# Nanobody design against a bacterial phosphoribosyltransferase domain-containing protein

The target is a bacterial phosphoribosyltransferase domain-containing protein, or possibly one domain of it.

Target sequence: MGLLDLLFPKKCLECGQTGKYICGNCLKKVPPGGWINKETYSCFKYGGVIRKAIIALKYKYSAEIAGELAEICVKNLISNHFISGYRALVPIPLHWYRQNFRGFNQAEIIGEKIAKKMGWRFIPELLIKTKSTKSQVELKGPDRRKNLSGVFSLNPGILVSKYPSIILFDDVYTTGSTLSEAAKVLRRAGVKNVWGLTIAR

Starting nanobody, numbered sequentially: QVQLQESGGGLVQAGGSLRLSCAASGSTSNILQMGWYRQAPGKQRELVAVILNDVLYYADSVKGRFTISRDNAKNTVYLQMDSLRPEDTAVYYCNAVAQDPDGTQYWGQGTQVTVSS

Modelled complex:
């Protein structure tokens, strides 16, 4: 505990206990996420302190919350025996549709910290949104979330063949449409091993 | 091309302590992850502890009793085992994972830890 912690203490987002934003006791109450399918893994279920931490990042940048999320995800990956040597982590890029209120990409912020801890390459610029305009998929009601075809492309300045194994990273798995579309783009470009990773489901 | 040498095993009474060491030699520059596994007779090998950069992981059965640490200057990883129980009896193996595309793993030959009642 440093001097600044005495003046501005970190408090758990669920229970208020001083010390961390995601304390061990509250984390234990969050069920594991597990494999969603053969290609996508989620560290935790979306709830409790994990939900509060993800929501907090949507409204305000916090390197400390992102760092705590990254650390607990890495510990979860280690315990799952799915850790392996060299991989490339590619965050889902900032999407033009209205889910990002602050203009920064949570997947990039958390993903960079995960990659550093795991010793993985971090390539946030590999997958980019297509040059098509922001109105391409603006739909109302129940169809809004389903039309993600064509929203991603590869950065032409990056030689994708250098990365035979890619982990696509996003903060929350909901329907899987974003990860599925991004995976299709990578597979069409010849990437043989494409996996999805999220903090929560 | 990485060799791992464990030491520090032995016989100890329940409640006692041991410190295992694993010295890595050879081409160690690409080793970020090191850890300890154990295997009791008739059981599958299980993960005990991992150190990966600044992240420390422990199996639930050893949390609060075991501590993993690394001395980068000596290329050595340690496992401090306190409050030992008879169920901790096993051969303990050092493990290292290379940062190459295949994630090549290296294993020591193991050191026996025996905890008597």
């Amino acid at each position: 505990m440093g001097l600044l912690d005495l003046l501005f203490p970190k408090k758990c987002l669920e229970c208020g206990q001083t010390g961390k934003y995601i304390c061990g006791n509250c984390l234990k109450k969050v069920p594991p996420g597990g494999w969603i399918n053969k290609e996508t893994y989620s560290c935790f279920k979306y709830g409790g302190v994990i939900r509060k931490a993800i929501i907090a990042l949507k409204y305000k940048y916090s390197a400390e919350i992102a760092g705590e999320l990254a650390e607990i995800c890495v510990k979860n990956l280690i315990s799952n025996h799915f850790i392996s040597g060299y991989r490339a982590l590619v965050p889902i890029p900032l999407h033009w549709y209205r889910q990002n209120f602050r203009g920064f990409n949570q997947a990039e912020i958390i993903g960079e910290k995960i990659a550093k801890k795991m010793g993985w390459r971090f390539i946030p610029e590999l997958l980019i949104k297509t040059k098509s305009t922001k109105s391409q998929v603006e739909l109302k009601g129940p169809d809004r979330r389903k039309n993600l075809s064509g929203v991603f492309s590869l950065n032409p300045g990056i030689l994708v063949s250098k990365y035979p194994s890619i982990i696509l990273f996003d903060d929350v798995y909901t329907t899987g449409s974003t990860l599925s579309e991004a995976a299709k783009v990578l597979r069409r470009a010849g990437v043989k091993n494409v996996w999805g990773l999220t903090i929560a489901r | 091309q990485v060799q791992l040498q464990e030491s520090g095993g032995g016989l100890v009474q329940a409640g006692g302590s041991l410190r295992l060491s694993c010295a890595a030699s050879g081409s160690t520059s690409n080793i970020l992850q090191m850890g300890w596994y154990r295997q009791a007779p008739g059981k599958q090998r299980e993960l005990v502890a991992v150190i990966l950069n600044d992240v420390l992981y422990y199996a639930d059965s050893v949390k609060g009793r075991f501590t993993i640490s690394r001395d980068n200057a000596k290329n050595t990883v340690y496992l401090q085992m306190d409050s030992l129980r008879p169920e901790d009896t096993a051969v303990y193996y050092c493990n290292a994972v290379a940062q190459d595309p295949d994630g090549t793993q290296y294993w020591g030959q193991g050191t026996q830890v025996t905890v008597s009642s």

All structures and binding outcomes here come from computation, and none has been measured.

## The CDR3 loop and the CDR2 contact with target I78

The first mutant carries P101Y in CDR3, where the proline only grazes target Y86. The mutation is predicted to strengthen binding and becomes part of the parent sequence, the best design so far and the basis for each comparison. The tyrosine packs against target Y86 and P164, and its backbone hydrogen-bonds to target R87. Its broad ring probably covers surface that proline cannot reach.

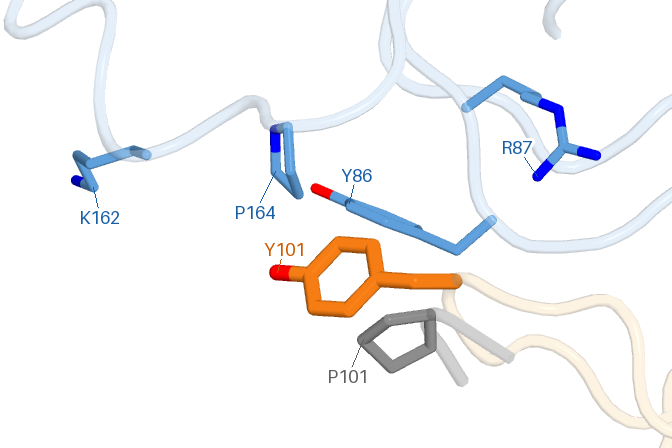
P101Y is shown with target Y86, R87, K162 and P164, with the old side chain in gray, the new one in orange and target residues in blue. The close-ups each come from a single predicted structure, whose polar contacts are dashed; a bond that most other predictions lack is treated as absent in the text.

V50D changes a CDR2 valine that rests against target I78. Predicted binding weakens sharply, so valine stays. The mutant has no reliable modelled pose, but a likely problem is the cost of stripping water from a carboxylate beside a hydrophobic side chain.

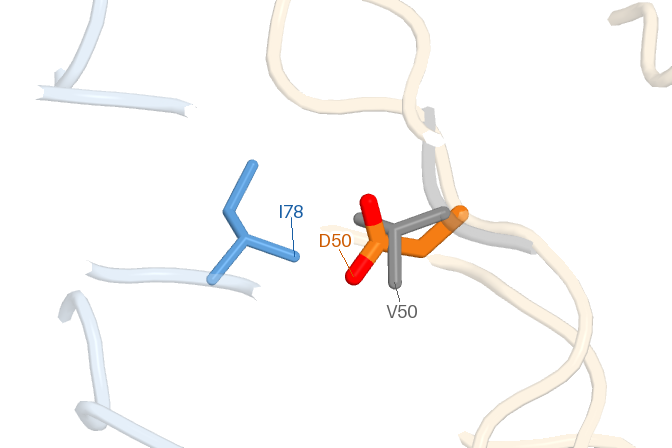
V50D is laid onto the earlier design's pose, beside target I78.

G103W puts the largest side chain on a CDR3 glycine that lightly brushes target I83 and G85. This is predicted to weaken binding greatly and is dropped. No dependable pose emerges. The indole may lack room, or the loop may need a backbone shape that glycine adopts most easily.

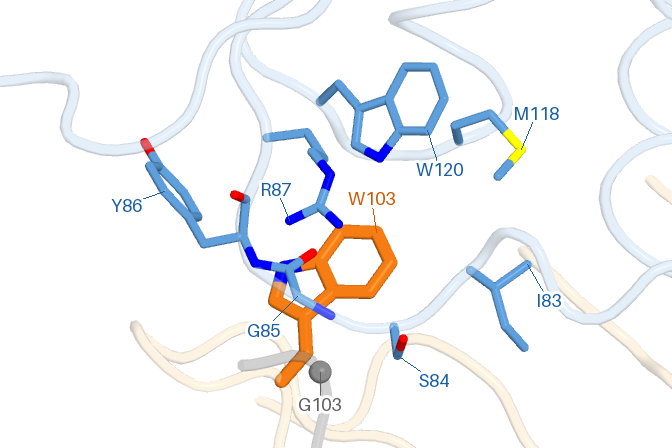
G103W is shown with target I83, S84, G85, Y86, R87, M118 and W120.

D102P replaces a CDR3 aspartate that has no lasting contact with the target. It is predicted to strengthen binding substantially and joins P101Y in the parent sequence. The backbone of P102 now hydrogen-bonds to target R87, while binder Y101 gives up its own bond to R87 and its packing on Y86, and lies against target P164, S165 and N193. Binder Q33 gains a hydrogen bond to the backbone of target S84, binder Q99 bonds to S84 as well, and binder V97 settles against target I83. Proline restricts backbone rotation, so it plausibly holds CDR3 in a shape that seats several residues at once.

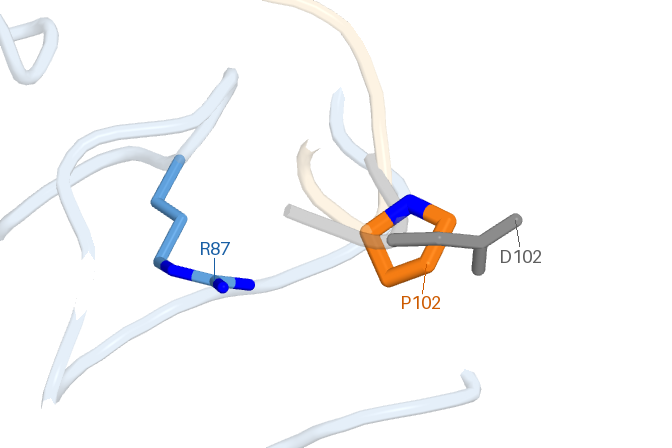
D102P is shown with target R87.

Y101S removes the ring that now lies against target P164, S165 and N193. The mutant is predicted to bind far more weakly and is set aside. Its pose is uncertain, though serine is presumably too small to cover this patch.

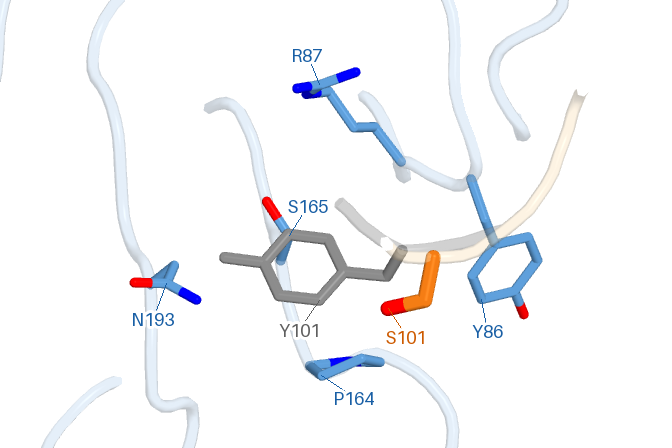
Y101S is shown with target Y86, R87, P164, S165 and N193.

## The CDR2 contact with target K117

D54Y alters the CDR2 aspartate that forms a salt bridge with target K117. The prediction is weaker binding, and the parent sequence stands. The tyrosine finds no stable partner, although binder L52 picks up packing on target I78. That added contact apparently cannot repay the loss of the charge pair.

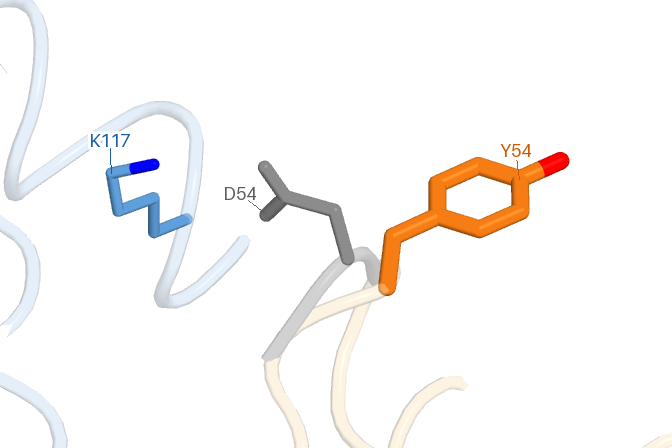
D54Y is shown with target K117.

## Around target S84 and its neighbors

G103N tests a modest polar side chain at the glycine that skims target I83 and G85. Binding is predicted to weaken markedly, so glycine remains. The asparagine packs on target I83 and hydrogen-bonds to the backbone of S84, while binder L52 and Y101 gain packing on target K117 and Y86, respectively. However, binder Q99 loses its hydrogen bonds to target S84 and the G85 backbone, and binder P102 loses its bond to R87. Together with G103W, this suggests that a side chain here disturbs the loop's fit, even when it makes contacts of its own.

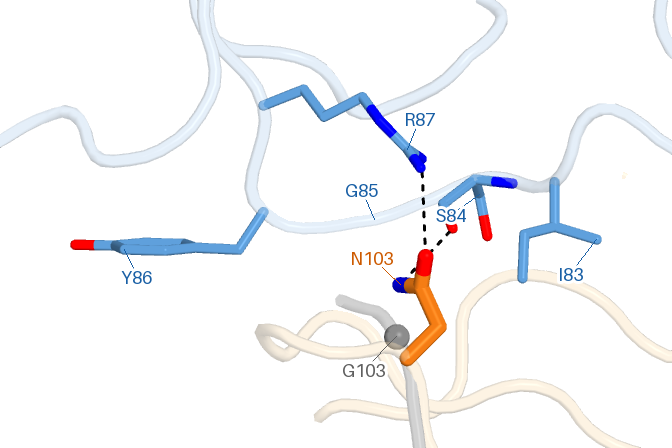
G103N is shown with target I83, S84, G85, Y86 and R87.

Q33H changes the CDR1 glutamine that hydrogen-bonds to both the side chain and the backbone of target S84. It is predicted to weaken binding considerably and is not kept. Histidine makes only glancing contact with S84. Binder V97 leaves target I83, and binder Q99 loses its bonds to target S84 and G85, though binder Y101 gains packing on target R87 and a hydrogen bond to N193. The shorter, stiffer histidine probably cannot place its polar atoms where glutamine does.

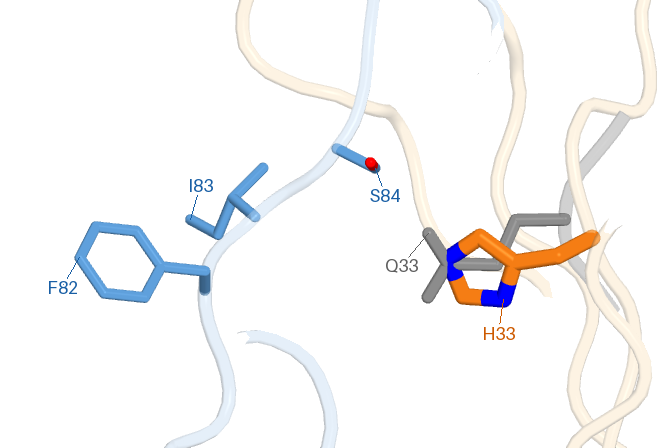
Q33H is shown with target F82, I83 and S84.

## Side-chain size and polarity across the binding face

Y101D puts a negative charge in place of the ring that contacts target P164, S165 and N193. A large drop in binding is predicted, and tyrosine is retained. No trustworthy pose is available. As with serine, lost packing surface is the likely cause, and the nearby positive charge of target R87 does not appear to compensate.

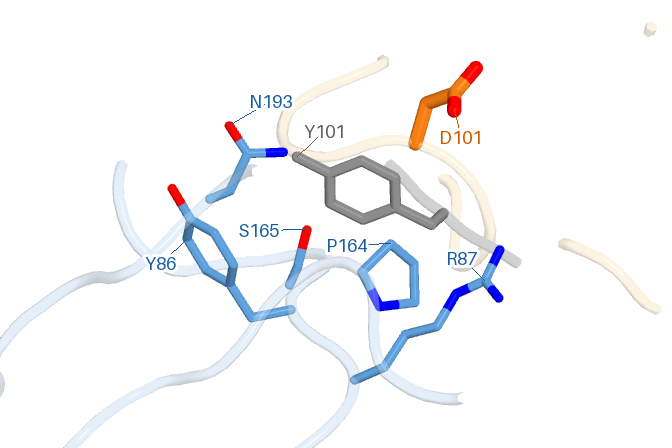
Y101D is shown with target Y86, R87, P164, S165 and N193.

V50L enlarges the valine touching target I78 while keeping it hydrophobic. The mutation is predicted to weaken binding, though less severely than V50D, and is not adopted. Leucine still packs on I78, so the contacts do not explain the loss. The position may favor valine's compact shape as well as its hydrophobicity.

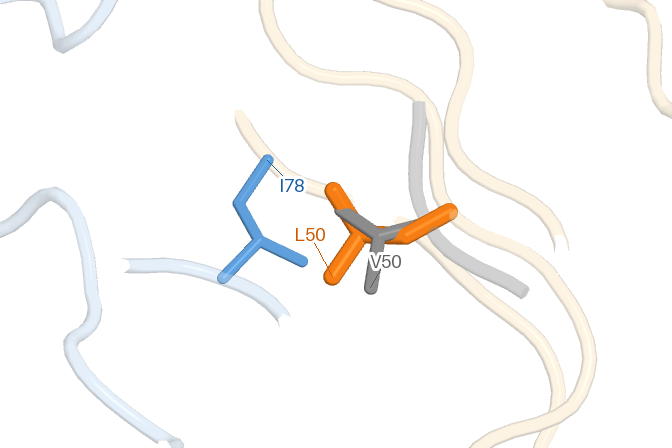
V50L is shown with target I78.

D100Y changes a CDR3 aspartate whose backbone hydrogen-bonds to the backbone of target Y86. Modelled binding weakens greatly, leaving the parent sequence unchanged. The tyrosine holds no steady contact. Binder Q33 loses its bond to the target S84 backbone, binder Q99 loses its bond to S84, and binder V97 comes off target I83. Binder L32 and L52 gain packing on target G119 and I78, respectively. Although the original contact uses only backbone atoms, the side chain seems to influence whether the loop can present them.

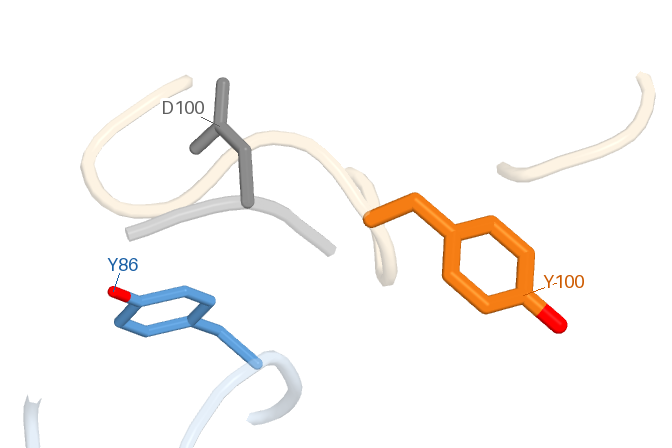
D100Y is shown with target Y86.

Q33L swaps the glutamine bonded to target S84 for a nonpolar residue. The result is much weaker predicted binding, and the mutant is discarded. Its placement on the target is unresolved, but leucine's side chain cannot form hydrogen bonds, which probably matters beside S84.

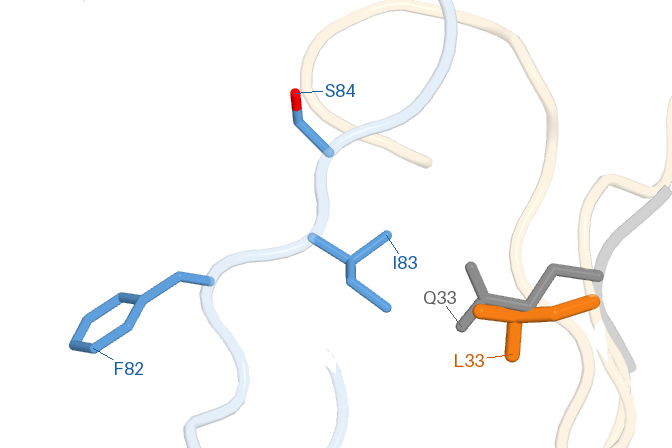
Q33L is shown with target F82, I83 and S84.

Q33R replaces the same S84-bonded glutamine with a longer, positively charged residue. Predicted binding is essentially unchanged, and the parent sequence keeps glutamine. Arginine only brushes target I78, F82 and S84. Binder V97 loses its packing on target I83 and binder Q99 its bond to S84, but Q99 gains a bond to the target M118 backbone. Binder Y101 adds packing on target R87 and a bond to N193. Glutamine's own hydrogen bonds thus appear replaceable, perhaps when a long, flexible polar side chain lets the surrounding contacts rearrange.

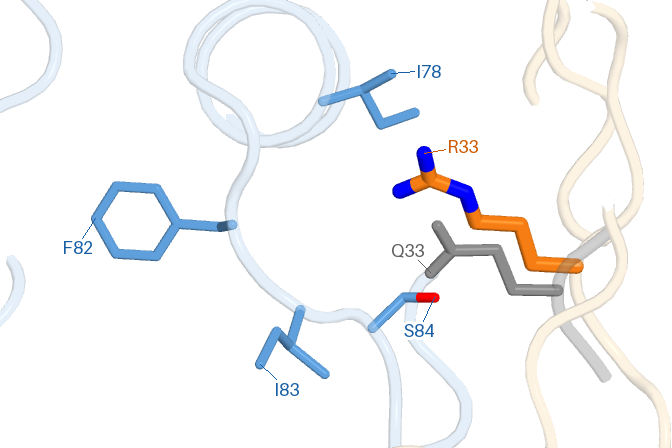
Q33R is shown with target I78, F82, I83 and S84.

L32W enlarges a CDR1 leucine that lies at the edge of contact with target M118 and G119. The mutation is predicted to weaken binding sharply and is left out. Tryptophan packs on G119, binder Q99 packs on target S84, and binder Y101 gains a hydrogen bond to target N193. These gains do not account for the outcome, although the bulky ring may introduce strain.

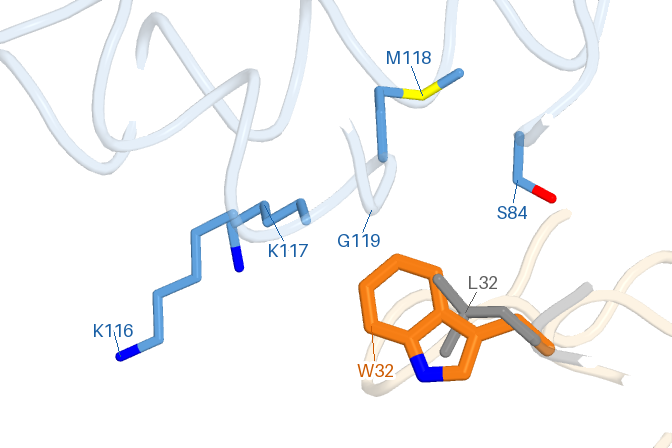
L32W is shown with target S84, K116, K117, M118 and G119.

P102I replaces the proline whose backbone hydrogen-bonds to target R87. This mutant is predicted to bind much more weakly, so proline is kept. Isoleucine lacks the R87 bond and only grazes target I83, while binder Y101 loses its packing on target S165. With both aspartate and isoleucine faring worse here, proline's advantage likely comes from its backbone constraint more than its nonpolar character.

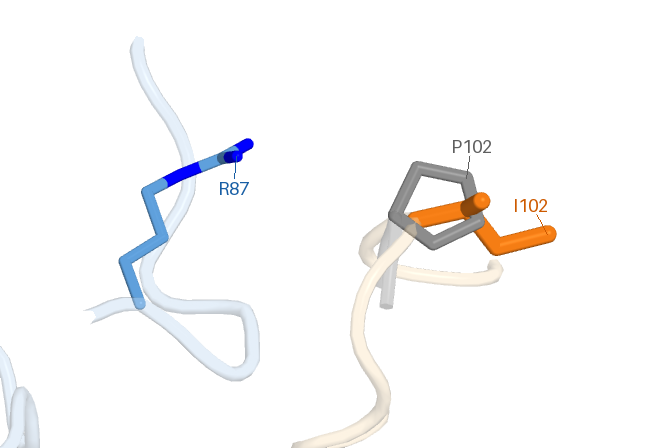
P102I is shown with target R87.

## The resulting complex

The best design combines P101Y and D102P. It is predicted to bind far more strongly than the starting nanobody, and its interface is modelled with confidence.

Final sequence: QVQLQESGGGLVQAGGSLRLSCAASGSTSNILQMGWYRQAPGKQRELVAVILNDVLYYADSVKGRFTISRDNAKNTVYLQMDSLRPEDTAVYYCNAVAQDYPGTQYWGQGTQVTVSS

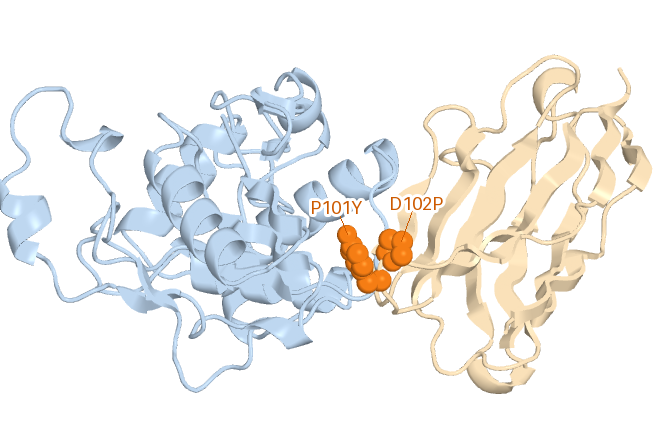
The whole final complex is shown with the target in pale blue, the binder in pale orange and the side chains that differ from the start as orange spheres.

## What this target wants from a binder

Along the target loop from I83 to R87, the predictions favor a precisely shaped CDR3. That means aspartate at binder position 100 for the backbone pairing with target Y86, proline at 102 for the backbone bond to target R87, and glycine at 103. Position 101 favors a large ring, here tyrosine, against target P164, S165 and N193. Binder Q33 and Q99 supply hydrogen bonds around target S84, with arginine a comparable option at 33, and binder V97 covers target I83.

On the target helices, the predictions favor a compact hydrophobic valine at binder position 50 against target I78, and aspartate at 54 opposite target K117. Binder L47, L52, V55 and Y57 add packing, and binder N53 bonds to the backbone of target K116 and K117. These residues, like V97 and Q99, are not varied, so their preferences remain open.

The predictions argue against bulky aromatics at binder positions 32, 54 and 100, aspartate or leucine at 50, histidine or leucine at 33, small polar residues at 101, isoleucine or aspartate at 102, and added side chains at 103. A new local contact is a poor guide to predicted binding here, especially when it costs the hydrogen bonds along target S84 to R87.